Scientist: The target is the sulfurtransferase complex subunit TusB from a Theionarchaea archaeon.

Target sequence: MLYIVNKSPYSSHSLESCLKIAKEGDSVLLIEDGVLGVSHELVSKTQEKGISVYVLEADAHARGIQSPIPVVDYGGFVDLVAADGVVTWS

Starting nanobody, numbered sequentially rather than by an antibody scheme: QVQLQESGGGLVQPGGSLRLSCAASGSNLGGFIVGWYRQAPGKQREPVAISLSPDFAYYAEPVKGRFTISRDNAQNKVYLQMNSLKPEDTAVYYCWLKDYISRGMSWGQGTQVTVSS

Backbone model:
């Protein structure tokens, strides 16, 4: 399952709530203001569960963020969407 | 099996507008993620826009603010409104769709857009 999170973990519970249901082998993609959370402890906790976490490059770049976790461009975004079932978490 | 047919391409002057249509048959768009790719001569296919839901759309940076993806679920169509067209927008435009649950995508045959004076 691919979970798409568009809100910052500093202002929303979206990522925290997503972590409660995501399992090993799932993926999370941070987009829009969700990219503000690239260094948040919830991302580390998500990765510890065996869940892959990605950041949309364009949204990180627009916000001046250097991501310490894997980034994807728009092509990579579409590839993630094509590869699995998708849930938007807002 | 879903089949897709693009239309609405053509020749347009720089600064002009076009509206591309994508007609879906074989299934209802209400359960799909939809989007547009384009491929210019001698270049790789690139994403243009993605509609994750009726209220959620994303655009590639070169087209942001100029292009709008939309849906008409009653007519089973996806649209791409293209404004302020530039010569670099010249490409074959493909619509695509993906079921929220399944893997893989379906796409159409493409429609040519040429922006030239």
């Amino acid at each position: 399952m691919l979970y798409i999170v568009n809100k910052s973990p500093y202002s929303s519970h979206s990522l925290e709530s997503c972590l409660k249901i995501a399992k090993e082998g799932d993926s999370v993609l941070l987009i829009e203001d969700g990219v503000l959370g690239v260094s948040h402890e919830l991302v580390s906790k998500t990765q510890e569960k065996g869940i892959s976490v990605y950041v949309l490059e364009a949204d990180a770049h627009a916000r001046g963020i250097q991501s310490p976790i894997p980034v994807v461009d728009y092509g990579g975004f579409v590839d993630l969407v094509a590869a699995d079932g998708v849930v938007t978490w807002s | 099996q879903v089949q897709l047919q693009e239309s609405g391409g053509g020749l347009v002057q720089p600064g002009g507008s076009l509206r591309l249509s994508c007609a879906a048959s074989g299934s209802n768009l209400g359960g799909f993620i939809v989007g547009w790719y384009r491929q210019a001569p001698g270049k790789q296919r690139e994403p243009v826009a993605i509609s994750l839901s009726p209220d959620f759309a994303y655009y590639a940076e070169p087209v942001k603010g100029r292009f709008t993806i939309s849906r008409d679920n009653a007519q089973n169509k996806v649209y791409l409104q293209m404004n302020s067209l530039k010569p670099e927008d010249t490409a074959v435009y493909y619509c695509w769709l993906k079921d929220y649950i399944s893997r893989g995508m379906s796409w159409g045959q493409g429609t040519q857009v040429t922006v030239s004076s």

All structures and binding outcomes here are computed, with no measurements behind them.

The first round makes Tyr58→Met and Ser102→Pro in the binder. Tyr58, in CDR2, packs against target Ile31, Glu32 and Phe77 and hydrogen-bonds to Glu32, while Ser102, in CDR3, grazes target Asp84. What happens?

Colleague: Predicted binding is reduced, and no reliable pose emerges. Methionine lacks tyrosine's hydroxyl and proline restricts the backbone, so either could be responsible. The starting design remains the parent.

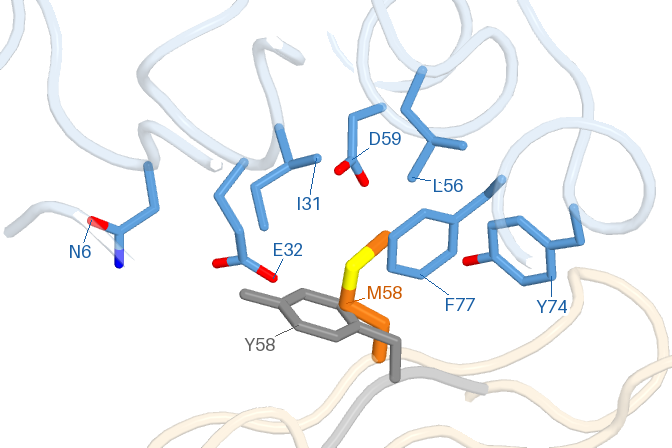
Tyr58→Met near target Ile31, Glu32, Tyr74 and Phe77, with the old side chain gray, the new one orange and target residues blue. Only one of the repeated predictions is pictured each time, with dashes for its possible hydrogen bonds; the discussion ignores those that don't recur across predictions.

Scientist: What about Tyr58→Thr with Met105→Gln? Met105, in CDR3, rests against target Val78 and Ala82.

Colleague: That pair comes out far ahead in the prediction and becomes the parent. Thr58 packs against target Tyr74 and Phe77, hydrogen-bonding to Tyr74 through both backbone and side chain. Gln105 only brushes Ala82. Binder Glu61 gains contact with target Ala58, though binder Gly104 loses its backbone bond to Ala82. A small polar residue may fit better beside Tyr74, but the replacements share the credit.

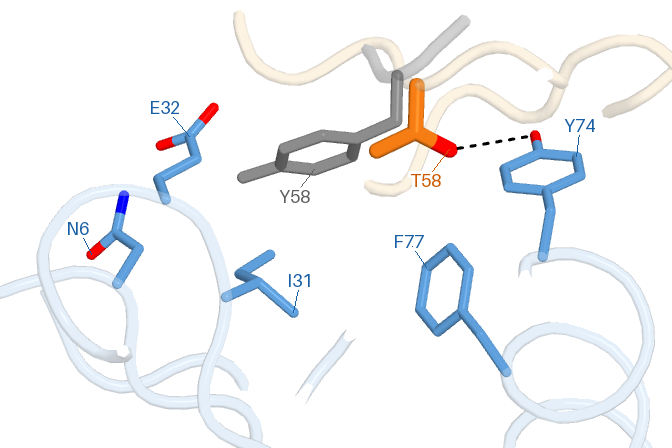
Tyr58→Thr near target Glu32, Tyr74 and Phe77.

Scientist: Next is Pro54→Glu, at a CDR2 position with no steady target contact.

Colleague: Predicted binding is essentially unchanged, and the parent stays. Glutamate finds no partner either, which probably explains why the charge matters so little.

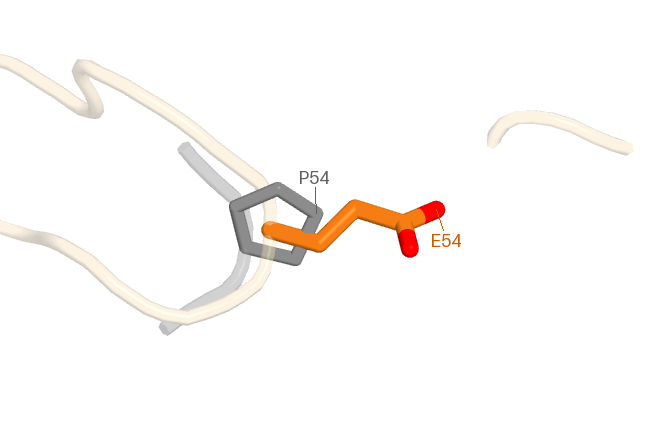
Pro54→Glu, with no target residue close enough to draw.

Scientist: Now Ile50→Val, Arg103→Asp and Gln105→Glu. Ile50, in CDR2, packs against target Phe77, Val78 and Val81 and makes a backbone hydrogen bond to Tyr74. Arg103, in CDR3, lies against target Ala83 and bonds to its backbone, while Gln105 skims Ala82.

Colleague: Predicted affinity is lower, so none is kept. Val50 retains the backbone bond and Val78 but no longer reaches Phe77 or Val81. Asp103 loses the bond to Ala83, and both new acids barely meet the target. Thinner hydrophobic packing and the lost bond are both plausible causes.

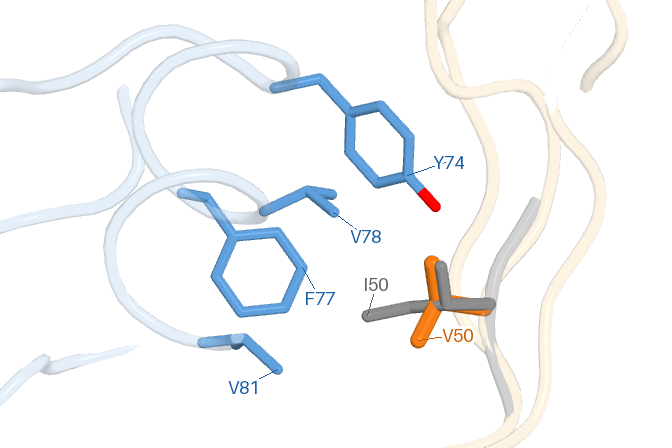
Ile50→Val near target Tyr74, Phe77, Val78 and Val81.

Scientist: And Ile50→Phe alone, against that same helical patch?

Colleague: It ranks much worse in the prediction and is dropped. Phe50 touches target Tyr74 and Val78 but loses Phe77, Val81 and the backbone bond. Binder Thr58 also loses its side-chain bond to Tyr74. The ring seems to displace its neighbours, so with valine also reaching less, isoleucine looks the best fit.

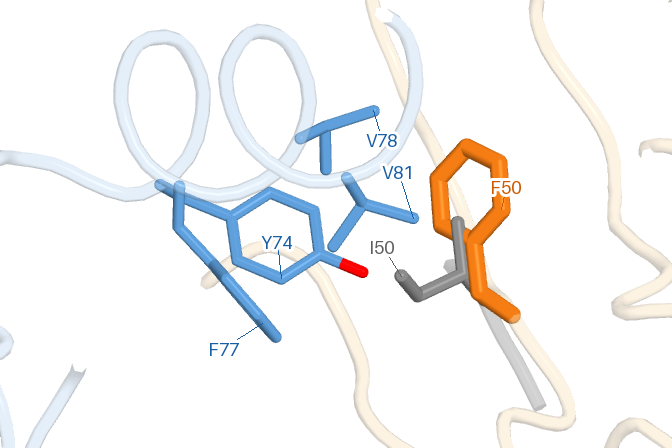
Ile50→Phe near target Tyr74, Phe77, Val78 and Val81.

Scientist: Then Lys98→Arg in CDR3. The lysine hydrogen-bonds to the backbone of target Val81 and Asp84 and packs against Ala82.

Colleague: This is predicted to diminish binding sharply, so lysine stays. Arginine keeps those bonds and adds one to Ala82's backbone. However, binder Tyr100 loses its backbone pairing with target Val86, and binder Trp96 leaves Val78. Lysine's compact charged tip probably suits the carbonyls at this helix end, whereas the broader arginine disturbs the surrounding fit.

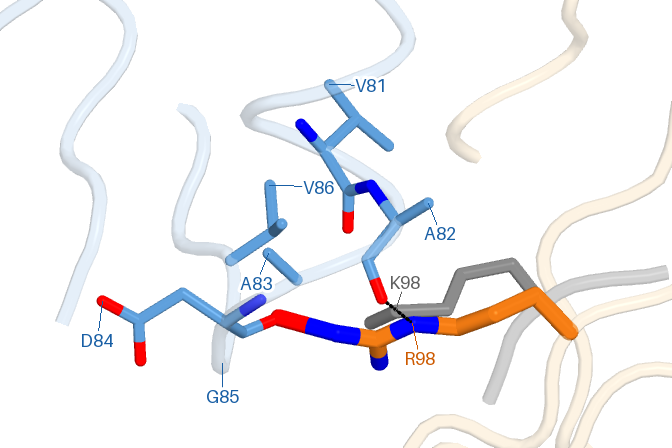
Lys98→Arg near target Val81, Ala82, Asp84 and Val86.

Scientist: How do Leu52→Arg and Ser102→Asn fare? Leu52, in CDR2, contacts target Ile4, and Ser102 lightly touches target Asp84 and Gly85.

Colleague: They fall far behind in the prediction and are discarded. With no dependable pose, the contacts cannot explain it. One suspicion is that a long, charged side chain sits poorly against hydrophobic Ile4.

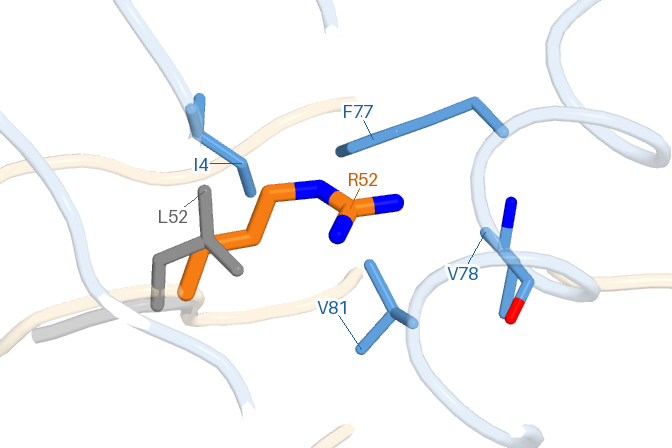
Leu52→Arg laid onto the parent's pose, near target Ile4, Phe77 and Val81.

Scientist: The next replacement is Thr58→Glu, where threonine bonds to target Tyr74 and packs against it and Phe77.

Colleague: Predicted affinity is much lower, and the parent stands. Glu58 keeps the backbone bond and the Phe77 contact but loses the side-chain bond. It also brings negative charge close to target Glu32 and Asp59, so repulsion probably adds to the cost.

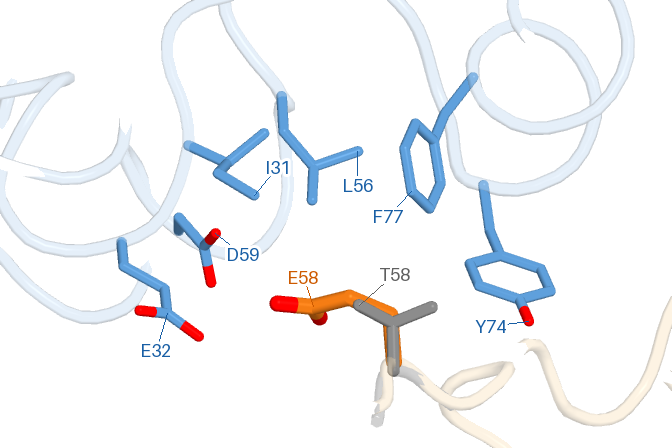
Thr58→Glu near target Glu32, Asp59, Tyr74 and Phe77.

Scientist: What of Phe56→Leu in CDR2? The ring lies against target Asn6, Ile31, Glu32 and Thr88.

Colleague: It is predicted to boost binding and becomes the parent. Leu56 touches only Ile31, but binder Leu52 now reaches target Phe77 and Val81. The smaller side chain may let the loop settle onto the hydrophobic helix face, which seems worth more than a ring among mostly polar neighbours.

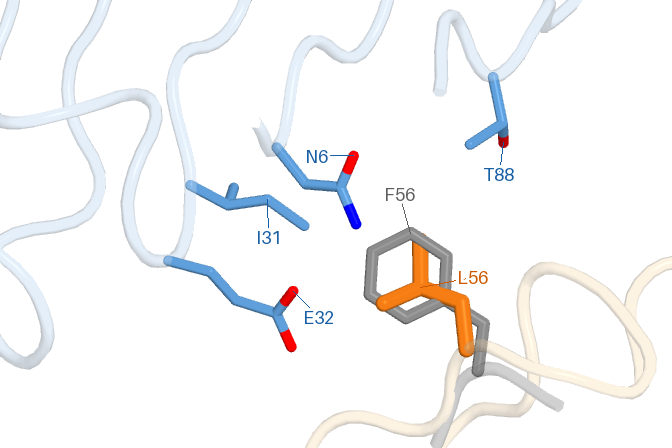
Phe56→Leu near target Asn6, Ile31, Glu32 and Thr88.

Scientist: Now Leu56→Phe, Lys98→Glu and Gln105→Ser together. Leu56 contacts target Ile31, Lys98 bonds to the Val81 and Asp84 backbone, and Gln105 grazes Ala82.

Colleague: Predicted binding is greatly reduced, with no trustworthy pose, and all are dropped. Restoring phenylalanine undoes the previous gain, and glutamate cannot donate lysine's hydrogen bonds to backbone carbonyls. Both probably hurt, though their shares are unknown.

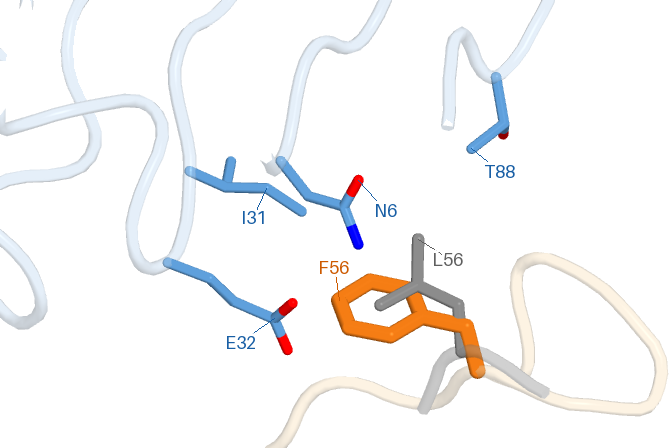
Leu56→Phe laid onto the parent's pose, near target Asn6, Ile31, Glu32 and Thr88.

Scientist: And Thr58→Ile with Ile101→Leu? Thr58 holds target Tyr74 and Phe77, while Ile101, in CDR3, just brushes target Gly85.

Colleague: The pair ranks worse in the prediction, so the parent stays. Ile58 keeps the packing and backbone bond and adds target Ile31, but has no hydroxyl for Tyr74. Leu101 remains peripheral. The missing hydrogen bond is the likelier cause, though it is not isolated.

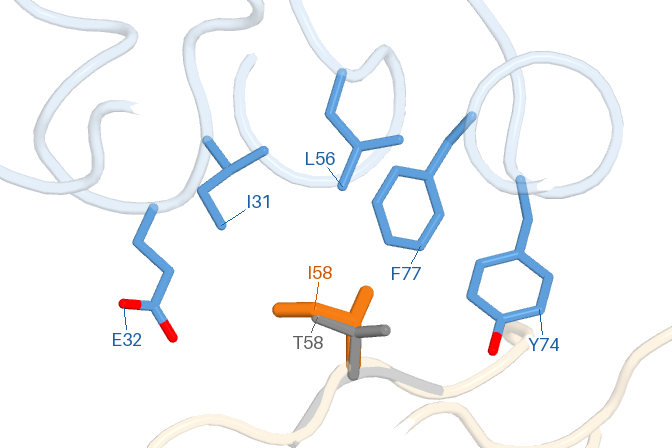
Thr58→Ile near target Ile31, Tyr74 and Phe77.

Scientist: Another round combines Leu56→Phe, Arg103→His and Gln105→Asn. The parent's residues touch target Ile31, Ala83 and, faintly, Ala82, respectively.

Colleague: Predicted affinity drops a long way, and nothing carries forward. Phe56 regains its old contacts, but His103 and Asn105 make no lasting ones, and binder Ile50 loses target Phe77 and Val81. The ring may again hinder packing on the helix, with the detached CDR3 residues adding to the loss.

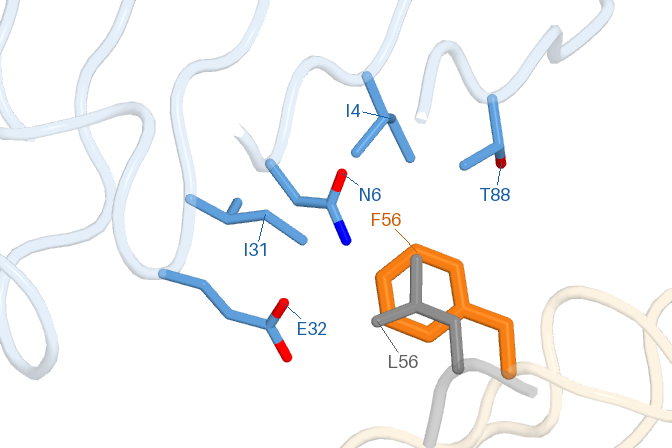
Leu56→Phe near target Asn6, Ile31, Glu32 and Thr88.

Scientist: What about Lys98→Arg, Ile101→Met and Ser102→His? Lys98 bonds to the target's Val81 and Asp84 backbone, and the others skim its loop around Gly85.

Colleague: This comes out far behind in the prediction and is set aside. Arg98 preserves lysine's contacts, Met101 reaches target Met1, and His102 has no steady partner. Binder Ile50 again loses Phe77 and Val81. Arginine was costly alone, so it is the leading suspect.

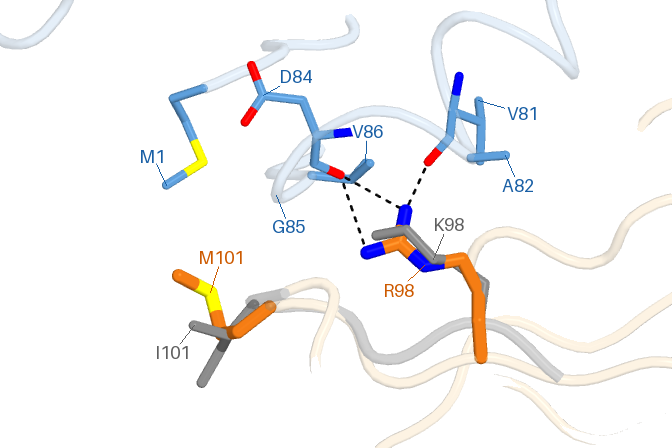
Lys98→Arg and Ile101→Met near target Met1, Val81, Asp84 and Val86.

Scientist: Next come Asp99→Leu, Tyr100→Lys and Ser102→Asn in CDR3. Asp99 has no steady contact, Tyr100 pairs backbone to backbone with target Val86, and Ser102 grazes Asp84 and Gly85.

Colleague: Predicted binding is improved, making this the parent. The new residues keep the same contacts, while binder Leu52 loses Phe77 and Arg103 loses its bond to Ala83. The contacts therefore don't explain the gain, though a more positive loop might suit target Asp84. Asn102 is tolerated here, which points toward Arg52 as the cause of that earlier loss.

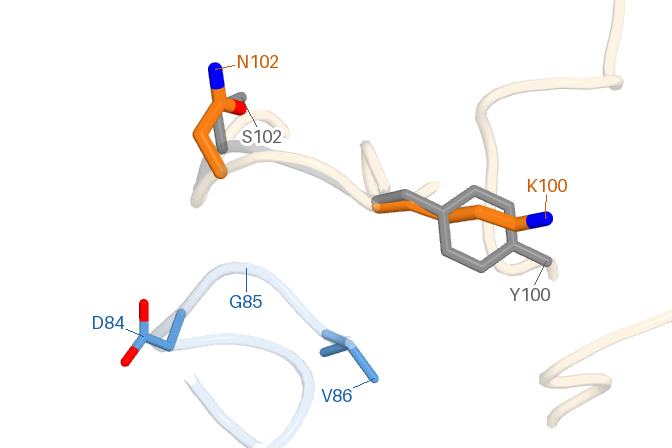
Tyr100→Lys and Ser102→Asn near target Asp84, Gly85 and Val86.

Scientist: How does Thr58→Met do by itself, given threonine's contacts with target Tyr74 and Phe77?

Colleague: It is predicted to diminish binding greatly, so threonine stays. Met58 keeps the backbone bond and Phe77 but loses the side-chain bond and packing with Tyr74. Taken with tyrosine, glutamate and isoleucine, this suggests the site favors a short side chain bearing a hydroxyl.

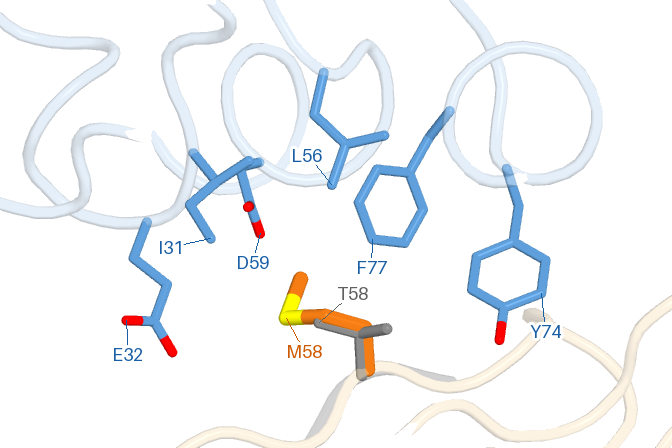
Thr58→Met near target Ile31, Tyr74 and Phe77.

Scientist: Then Leu52→Gly and Leu56→Ile. Leu52 rests on target Ile4 and Val81, and Leu56 on target Ile31.

Colleague: The pair ranks far worse in the prediction, yields no convincing pose and is dropped. Glycine removes a hydrophobic side chain and loosens the loop, while isoleucine branches closer to the backbone. Either could upset the fit of CDR2.

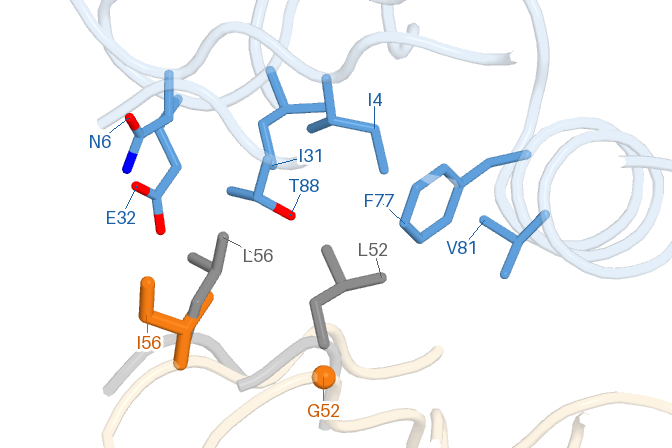
Leu52→Gly and Leu56→Ile laid onto the parent's pose, near target Ile4, Ile31 and Val81.

Scientist: In the binder's CDR1, what about Leu29→Ile and Gly31→Asp? Neither position steadily touches the target.

Colleague: Predicted affinity is about level, so the parent is retained. The new residues also stay clear of the target, presumably leaving the interface undisturbed.

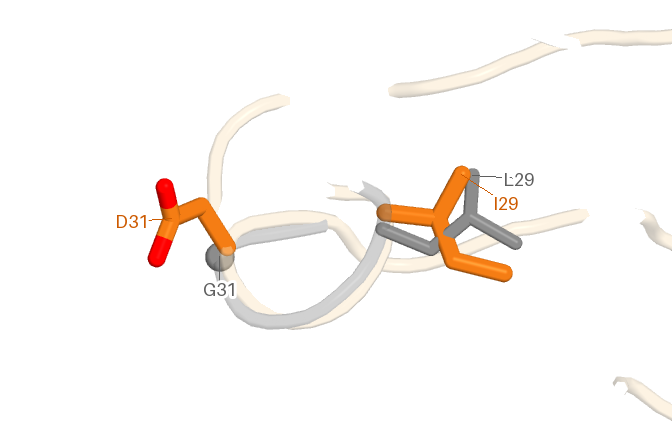
Leu29→Ile and Gly31→Asp, with no target residue close enough to draw.

Scientist: And Val34→Ala in CDR1 with Gly104→Asp in CDR3? Neither has a persistent target contact in the parent.

Colleague: Predicted binding is effectively unchanged, and the parent stays. Neither replacement gains a contact. Binder Trp96 loses target Val78, apparently at little cost.

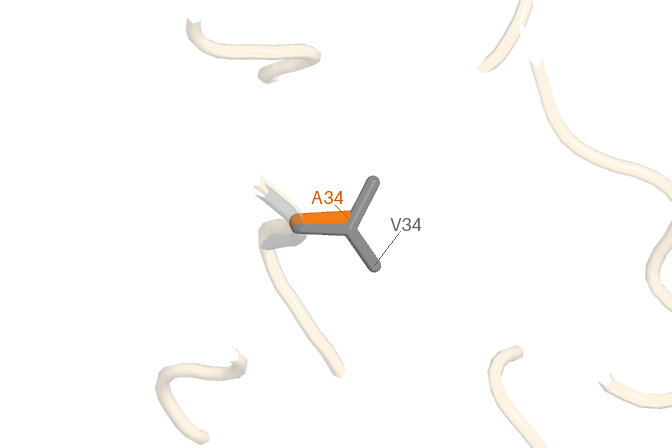
Val34→Ala, with no target residue close enough to draw.

Scientist: Which design is best overall?

Colleague: The one carrying Phe56→Leu, Tyr58→Thr, Asp99→Leu, Tyr100→Lys, Ser102→Asn and Met105→Gln. It ranks far better than the start in predicted binding, with a confidently modelled interface.

Final sequence: QVQLQESGGGLVQPGGSLRLSCAASGSNLGGFIVGWYRQAPGKQREPVAISLSPDLATYAEPVKGRFTISRDNAQNKVYLQMNSLKPEDTAVYYCWLKLKINRGQSWGQGTQVTVSS

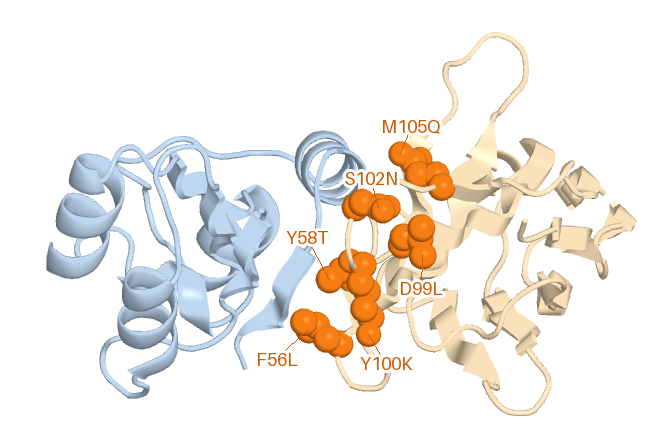
The whole final complex, with the target pale blue, the binder pale orange and side chains that differ from the start as orange spheres.

Scientist: So what does this target want from a binder?

Colleague: The predictions favor close hydrophobic coverage of the target helix bearing Tyr74, Phe77, Val78 and Val81. Binder Ile50 is central, supported by Ile33, Tyr37, Pro47, Ala60 and Trp96, which were never varied. Medium aliphatic side chains suit CDR2, with Leu52 against target Ile4 and Val81, and Leu56 against target Ile31.

They also favor polar anchors at both ends of that helix. Binder Thr58 offers a small hydroxyl to target Tyr74, and Lys98 bonds to the backbone of target Val81 and Asp84. Alongside, binder position 100 pairs with Val86 through its backbone, with either tyrosine or lysine.

They disfavor phenylalanine at binder positions 50 and 56, arginine at 98, and methionine or glutamate at 58, where an acid faces target Glu32 and Asp59. On less direct evidence, avoid arginine or glycine at 52 and glutamate at 98. Binder positions 29, 31, 34, 54 and 104 tolerate the replacements tried, with no predicted gain.